# A nanobody interface with PTS sugar transporter subunit IIA

An arginine on a target loop marks the edge of this site, offering a positive charge beside a largely hydrophobic helical surface. The target is PTS sugar transporter subunit IIA from Enterococcaceae, and the binder is a nanobody. All structures and binding effects described here are predicted, not measured.

Target sequence: MRYILIATHSTFASGINESLKLLIGERPEISVIDAYVDESDFTLKMDEFFSEFNSDDEYVVFTDLFGGSVNQKIFSYKNRYEFHLITGFNLPVILEIILYGNQLSISVVEDIIEKCRKELSLVNIESDDTDEENFI

Starting nanobody: EVQLVESGGGVVQPGGSLRLSCAASGFTLSDYFTAWYRQAAGIERELIASIEKDGTTHYVDSVKGRFTISRDNSENTMYLQMNSLRAEDTGLYYCARLQILPGVGLYWGQGTLVTVSS

The predicted pose of the binder on its target:
Amino acid sequence: MRYILIATHSTFASGINESLKLLIGERPEISVIDAYVDESDFTLKMDEFFSEFNSDDEYVVFTDLFGGSVNQKIFSYKNRYEFHLITGFNLPVILEIILYGNQLSISVVEDIIEKCRKELSLVNIESDDTDEENFI
Amino acid sequence: EVQLVESGGGVVQPGGSLRLSCAASGFTLSDYFTAWYRQAAGIERELIASIEKDGTTHYVDSVKGRFTISRDNSENTMYLQMNSLRAEDTGLYYCARLQILPGVGLYWGQGTLVTVSS
Repeated sequence: MRYILIATHSTFASGINESLKLLIGERPEISVIDAYVDESDFTLKMDEFFSEFNSDDEYVVFTDLFGGSVNQKIFSYKNRYEFHLITGFNLPVILEIILYGNQLSISVVEDIIEKCRKELSLVNIESDDTDEENFI
Repeated sequence: EVQLVESGGGVVQPGGSLRLSCAASGFTLSDYFTAWYRQAAGIERELIASIEKDGTTHYVDSVKGRFTISRDNSENTMYLQMNSLRAEDTGLYYCARLQILPGVGLYWGQGTLVTVSS
């Protein structure tokens, strides 16, 4: 089983999860942490995420900013739990990780990130007259 | 050219059954996350059932136990078996393919109408 945590400064994580619900449906294996929206300590939510940790399952944590306080606090959990920690995400990388059908080795994760990084791009105005995309 | 063609919609009484078909061409169904969406008049479409590349299925609670998604890879066709139909199941049913790379998006068919009326 693969469990996903999205942790961000403020409600970005919740907003991303709404987009995921639209694209792939609601999934109980996806958890979100909207850090600093109240006085609560978000590490309690980190503890809950790992509360049923099983080394036969896969754990992936996404954070919004490399080196930010959310990322650094979550990184401290790597001494206790095995998980992939991915920062600076976009929607494609989250989707690819959720829907990847095989085990996530480090090299697989790095390949997914490399491909998805290319999706952050300046869109060219030289659009074709082909309009078969059913986005929205 | 990627095409998805839905069929099998119609008028049915509450409690009845219907089987929808989605014929795919221009791609292999089992290479993608594919799903059925439902759109009632005047509201946004919602994902109701999906099948992943490995055959794993997911359902929204409102259809769980009543609807079954499946695919026949030899016919490159996806199905939605709908049992115990209710009035609230009335709507336009689309099959869809999720594209992640390049560019995130859903490719839709034209839809097939299901009307559940007494």

Numbering runs sequentially along each chain, without an antibody scheme. In the starting model, binder E52 and H58 engage that arginine, target R27, while binder F33, Y37 and L47 cover target residues L22 to G25. CDR3 lies against target L23, P92, L95, E96, C116 and E119. Each mutant is made from and compared with the reference, the best design up to that point.

## The CDR2 edge

E52Y, in CDR2, gives a poorer predicted binder. The glutamate forms a salt bridge with target R27, whereas the tyrosine mutant cannot be placed reliably. A rigid, bulky ring may fit this edge badly, though there are no dependable new contacts to confirm it.

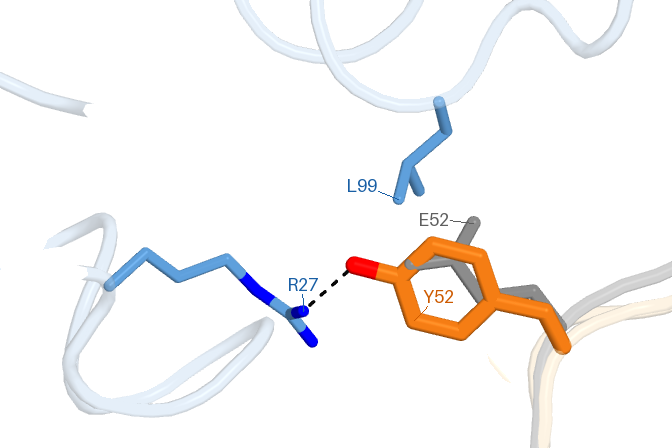
E52Y beside target R27 and L99, with the old side chain in gray, the new one in orange and target residues in blue. Throughout, dashed lines are the polar contacts of just the one model drawn; some don't hold up in repeat predictions, and the text doesn't count them.

## CDR3 and the helical surface

V104I, in CDR3, comes out level in the prediction and is not kept. Valine rests on target P92 and L95. Isoleucine trades L95 for L91 and makes a backbone hydrogen bond to target E119, while binder L101 picks up target K115. The extra carbon appears to rearrange the packing without a net gain.

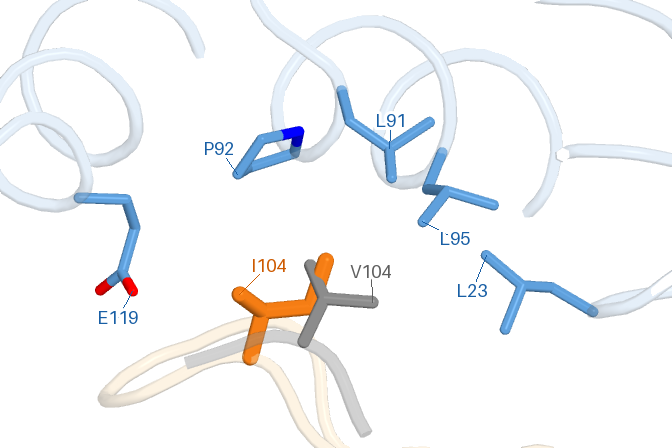
V104I with target L23, L91, P92, L95 and E119.

V104W is predicted to be damaging. Valine's fit against target P92 and L95 gives way to an uncertain binding mode, suggesting that the space suits a compact aliphatic group better than an indole.

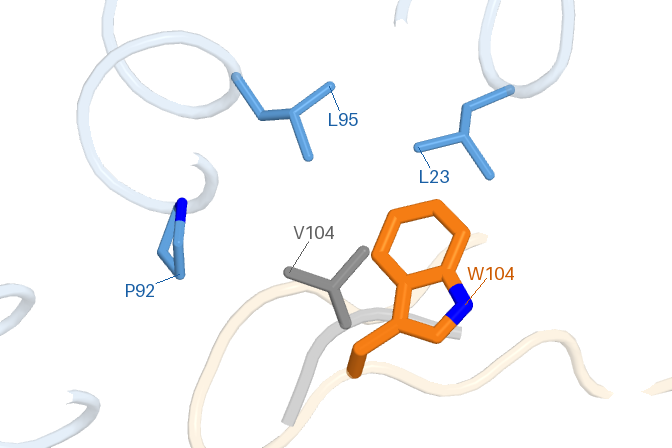
V104W near target L23, P92 and L95.

The CDR3 double mutant G103Y and G105R comes out ahead in the prediction and becomes the reference. G103 has a backbone hydrogen bond to target E119, which Y103 only grazes. G105 has no lasting partner, but R105 lies against target F135 in the C-terminal tail. Arginine packs well on aromatic rings, and replacing two glycines may stiffen the loop, although neither mutation can be credited alone.

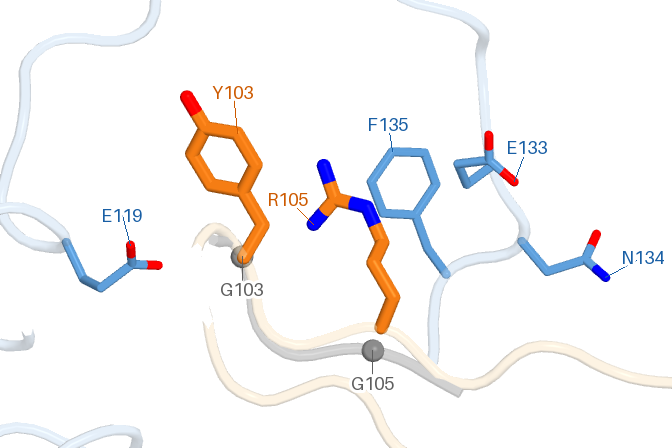
G103Y and G105R with target E119, E133, N134 and F135.

Combining L101Y with Y103P yields a far poorer predicted binder. In the reference, L101 sits against target E96, C116 and E119, and Y103 brushes E119; the mutant has no trustworthy placement. A larger, more polar group at 101 or proline's constraint on the backbone could be responsible.

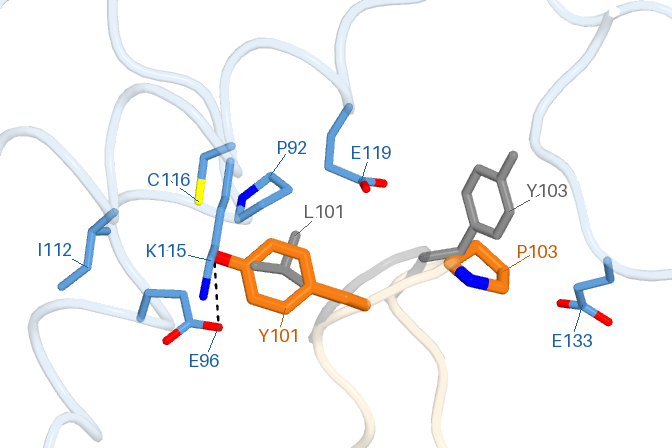
L101Y and Y103P with target residues including E96, K115, C116 and E119.

L101F is predicted to be tolerated, with no clear advantage, so leucine stays. Phenylalanine retains the contacts with target E96, C116 and E119 and adds K115. This patch, which offers a cysteine and the carbon stems of charged side chains, apparently accepts either hydrophobic shape.

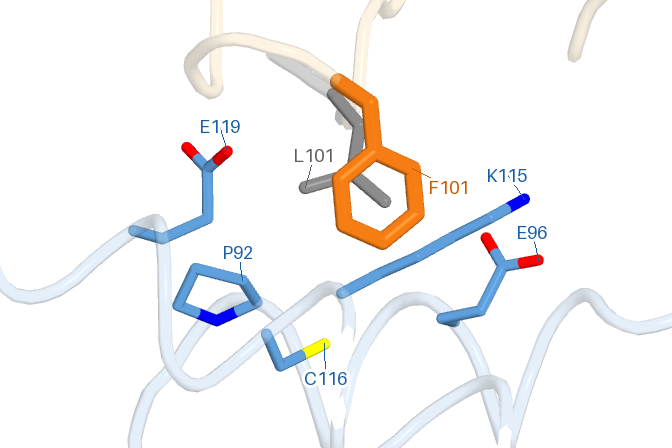
L101F against target P92, E96, K115, C116 and E119.

V104I, now flanked by Y103 and R105, is superior by the score and is carried forward. Isoleucine keeps both of valine's partners, target P92 and L95, and also reaches L91. The same mutation gives up L95 in the glycine-flanked loop, so its neighbours probably determine whether it can cover the whole hydrophobic patch. Framework L47 loses its contact with target G25.

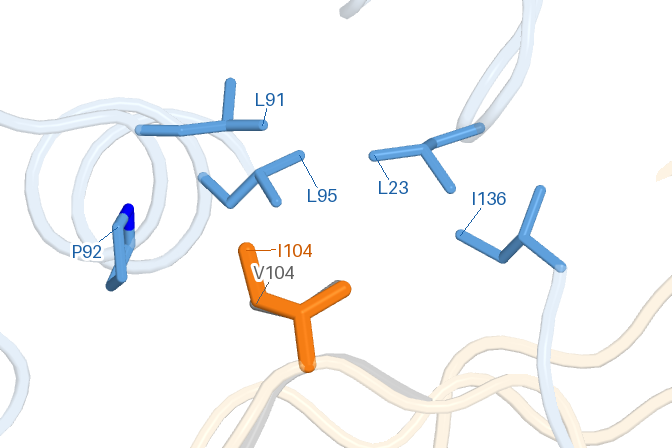
V104I with target L23, L91, P92, L95 and I136.

Y103R comes out behind in the prediction. In the current reference, Y103 makes a backbone hydrogen bond to target E119, and arginine replaces this with a salt bridge to the same residue. The contacts alone do not explain the decline, although an exposed ion pair often barely repays the cost of shedding water.

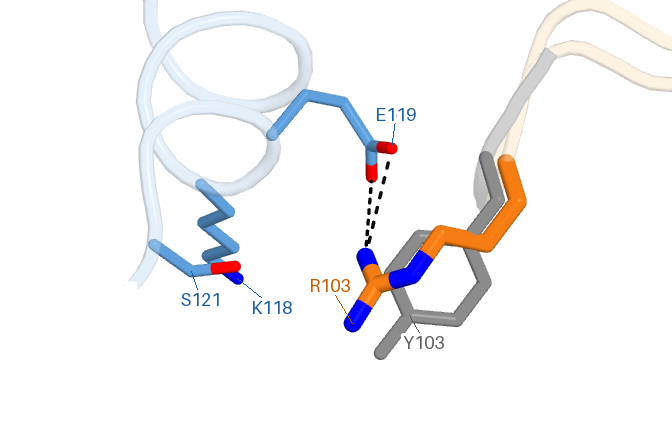
Y103R beside target K118, E119 and S121.

The L101I mutant is inferior by the score. Isoleucine holds target E96 and E119 and gains K115, but loses leucine's contact with C116. Since the tolerated phenylalanine keeps C116, reaching this cysteine may matter, and branching next to the backbone may hinder it.

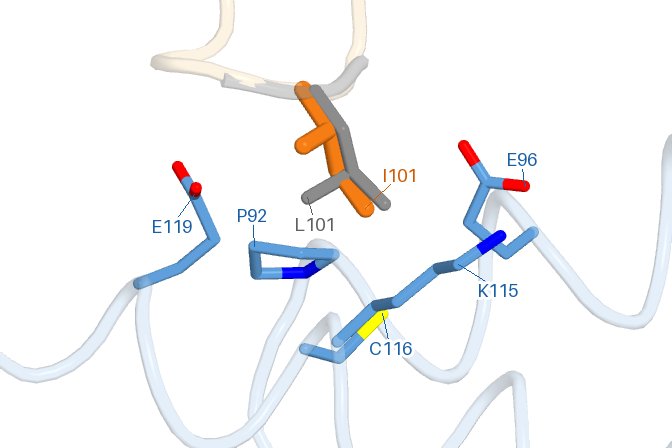
L101I against target P92, E96, K115, C116 and E119.

## Around target R27

E52K reverses a CDR2 charge and leaves the prediction essentially unchanged; glutamate is retained. Here E52 both pairs with target R27 and touches L99, and lysine keeps only the L99 contact. Elsewhere, binder S50 hydrogen-bonds to R27, H58 bonds to the backbone of target E26, and L47 regains target G25. The salt bridge thus seems replaceable, and a flexible chain may allow adjustments that tyrosine does not.

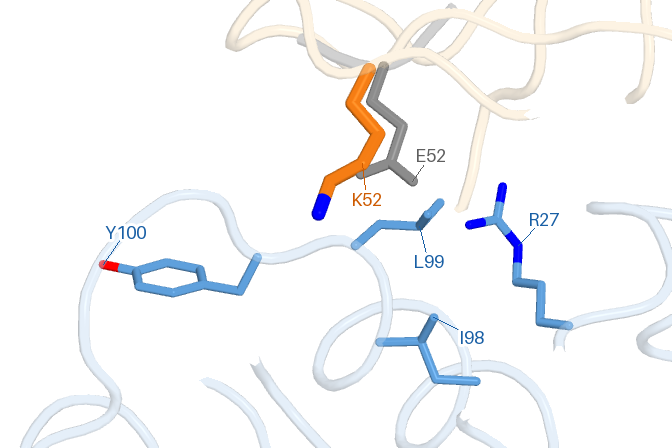
E52K near target R27, I98, L99 and Y100.

## CDR3 between the helices and the target's tail

Y107Q, at the end of CDR3, is neutral by the score and is not adopted. Tyrosine leans on target N134, whereas glutamine finds no regular partner, and contact with target L23 passes from binder L106 to L98. The tyrosine's contact appears to contribute little.

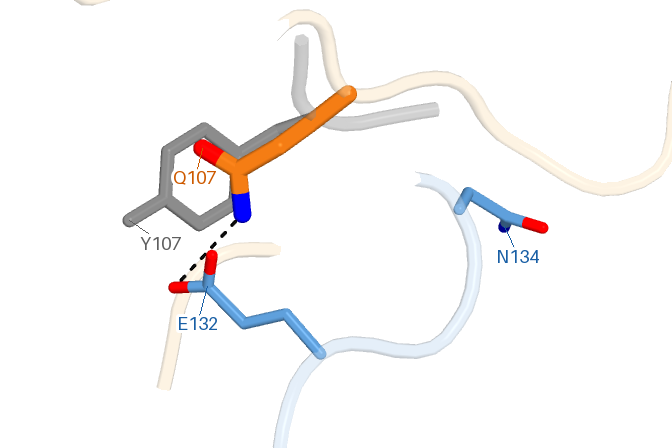
Y107Q beside target E132 and N134.

Together, L101F and R105D are predicted to be severely damaging. The reference has L101 on target E96, C116 and E119 and R105 on F135, but the mutant adopts no well-defined arrangement. L101F is tolerated in an earlier reference, so suspicion falls on aspartate, which is short and brings negative charge near an acidic tail. R105D is not tested alone, however.

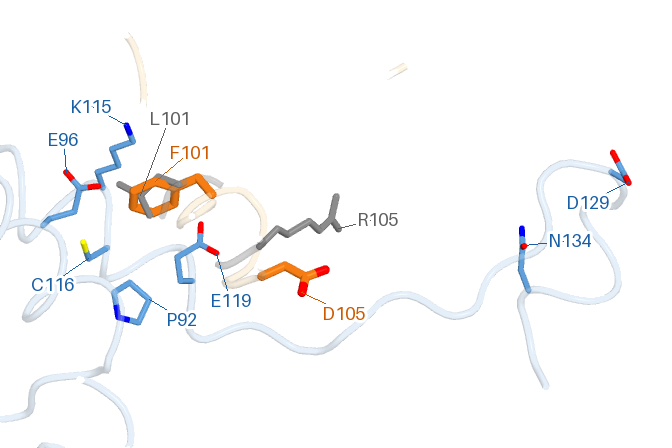
L101F and R105D with target residues including E96, C116, E119, D129 and N134.

L98I, at the base of CDR3, falls far behind in the prediction. Leucine only skims target L23, I24 and L99, yet with isoleucine the complex cannot be modelled with confidence. Such light contacts do not account for so large a loss; the position may instead help to shape the loop.

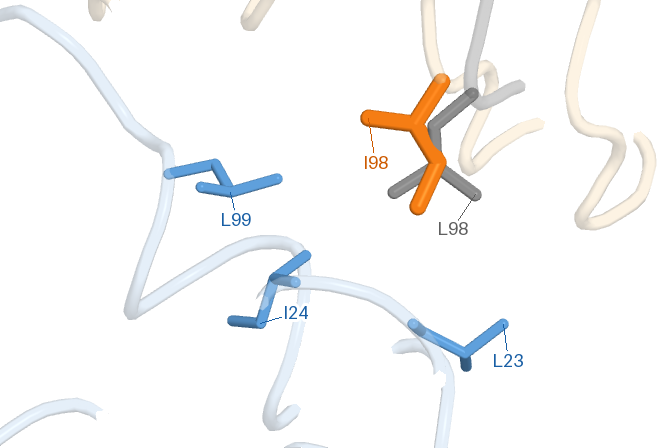
L98I near target L23, I24 and L99.

With L106F in CDR3, the nanobody is a poorer predicted binder. Leucine spans target L23 and I136, linking a helix to the tail. Phenylalanine touches only L23, and binder Y37 loses its hydrogen bond to the backbone of target L22. The ring probably disturbs the fit at this junction.

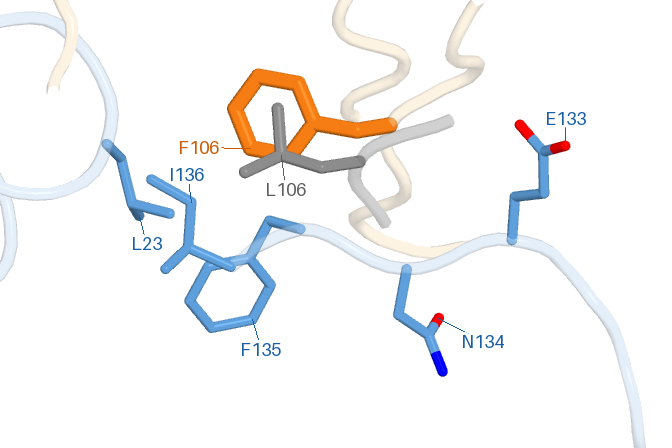
L106F with target L23 and E133 to I136.

The pairing of L101V and Y107F is inferior by the score. Valine keeps only target E119, giving up E96 and C116, and phenylalanine loses tyrosine's contact with target N134. The effects are not separated, but the result agrees with L101I in suggesting that position 101 needs reach.

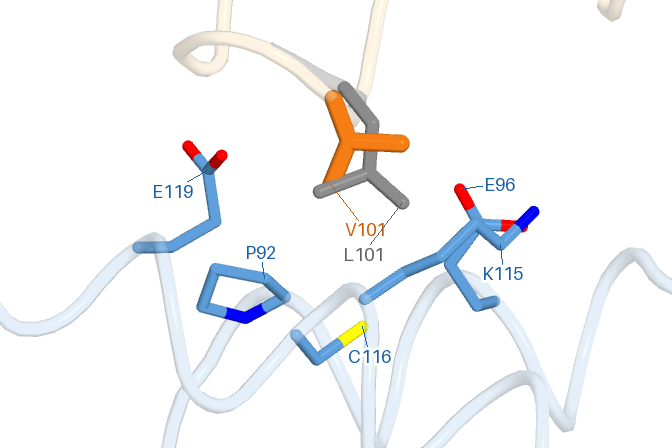
L101V near target P92, E96, K115, C116 and E119.

Y107R is predicted to be advantageous and enters the reference. In place of tyrosine's contact with target N134, arginine forms a salt bridge with D131 and lies against F135. New backbone-to-backbone hydrogen bonds join binder L106 to target I136 and binder W108 to target N134, and L47 again meets target G25. A long cationic side chain seems to hold the acidic tail alongside the binder's main chain, which glutamine does not achieve.

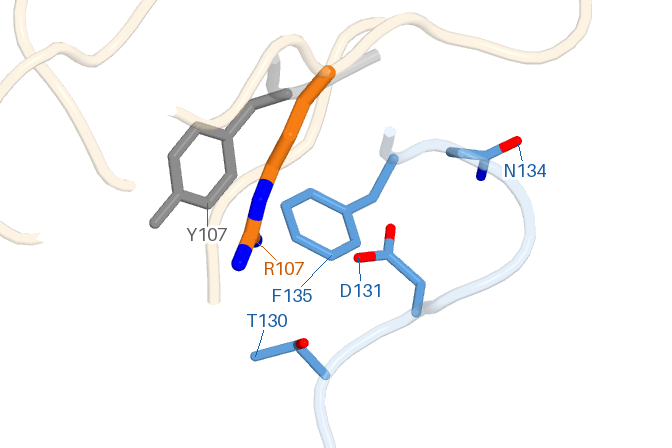
Y107R with target T130, D131, N134 and F135.

## CDR1 and its hydrophobic contacts

The mutant carrying F33I in CDR1 and R105Y in CDR3 is a much poorer predicted binder. F33 covers target I24 and L99, but isoleucine reaches only L99, and Y105 lacks arginine's contact with target F135. Binder Y37 also loses its hydrogen bond to target L23, while L47 and E52 lose their packing against target G25 and L99. This suggests a general loosening that cannot be assigned to either mutation alone.

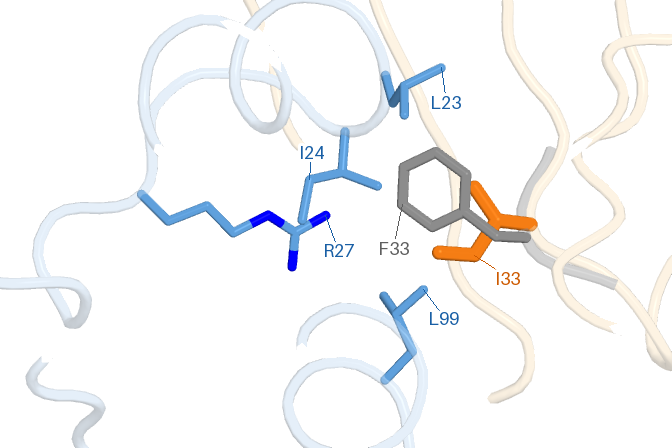
F33I near target L23, I24, R27 and L99.

F33K comes out far behind in the prediction. Phenylalanine fits against target I24 and L99, whereas no reliable complex emerges with lysine. Removing the ring and placing a charge against these nonpolar side chains is a likely cause.

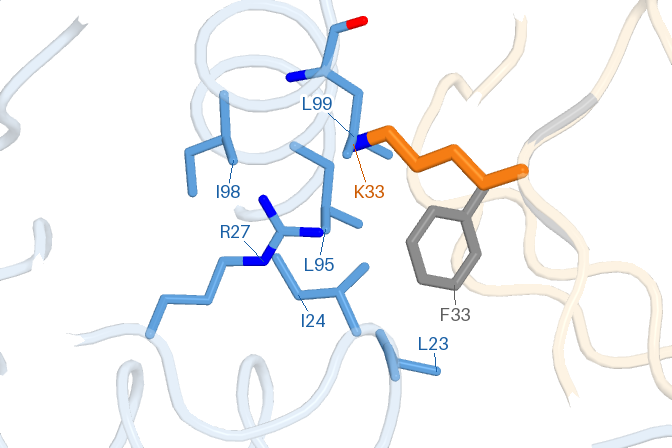
F33K laid onto the earlier design's pose, with target L23, I24, R27, L95, I98 and L99.

## The whole interface

The best design carries G103Y, V104I, G105R and Y107R. It is a far better predicted binder than the starting nanobody, and its interface is modelled with confidence.

Final nanobody: EVQLVESGGGVVQPGGSLRLSCAASGFTLSDYFTAWYRQAAGIERELIASIEKDGTTHYVDSVKGRFTISRDNSENTMYLQMNSLRAEDTGLYYCARLQILPYIRLRWGQGTLVTVSS

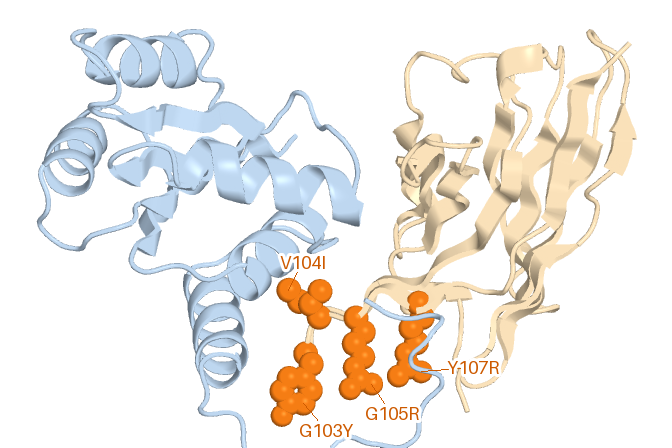
The final complex, with the target in pale blue, the binder in pale orange and side chains that differ from the start as orange spheres.

The predictions favor a binder that fits the target's helices closely and also engages its acidic tail. On the helices, they favor phenylalanine at binder position 33 for target I24 and L99, leucine or phenylalanine at 101 to reach C116, and leucines at 98 and 106 beside L23. Isoleucine at 104 covers target L91, P92 and L95 when Y103 and R105 flank it. Along the tail, the favored design has arginines at 105 and 107 against target F135, with R107 also pairing with D131, and backbone hydrogen bonds from binder L106 and W108.

Binder Y37, L47, H58 and I100 supply further contacts, although alternatives are untested, and position 52 accepts either glutamate or lysine. The predictions disfavor aromatic rings at 52, 104 and 106, branching next to the backbone at 98 and 101, lysine at 33 and arginine at 103. Proline at 103, isoleucine at 33, tyrosine at 101, and aspartate or tyrosine at 105 are also suspect, but only on the evidence of double mutants.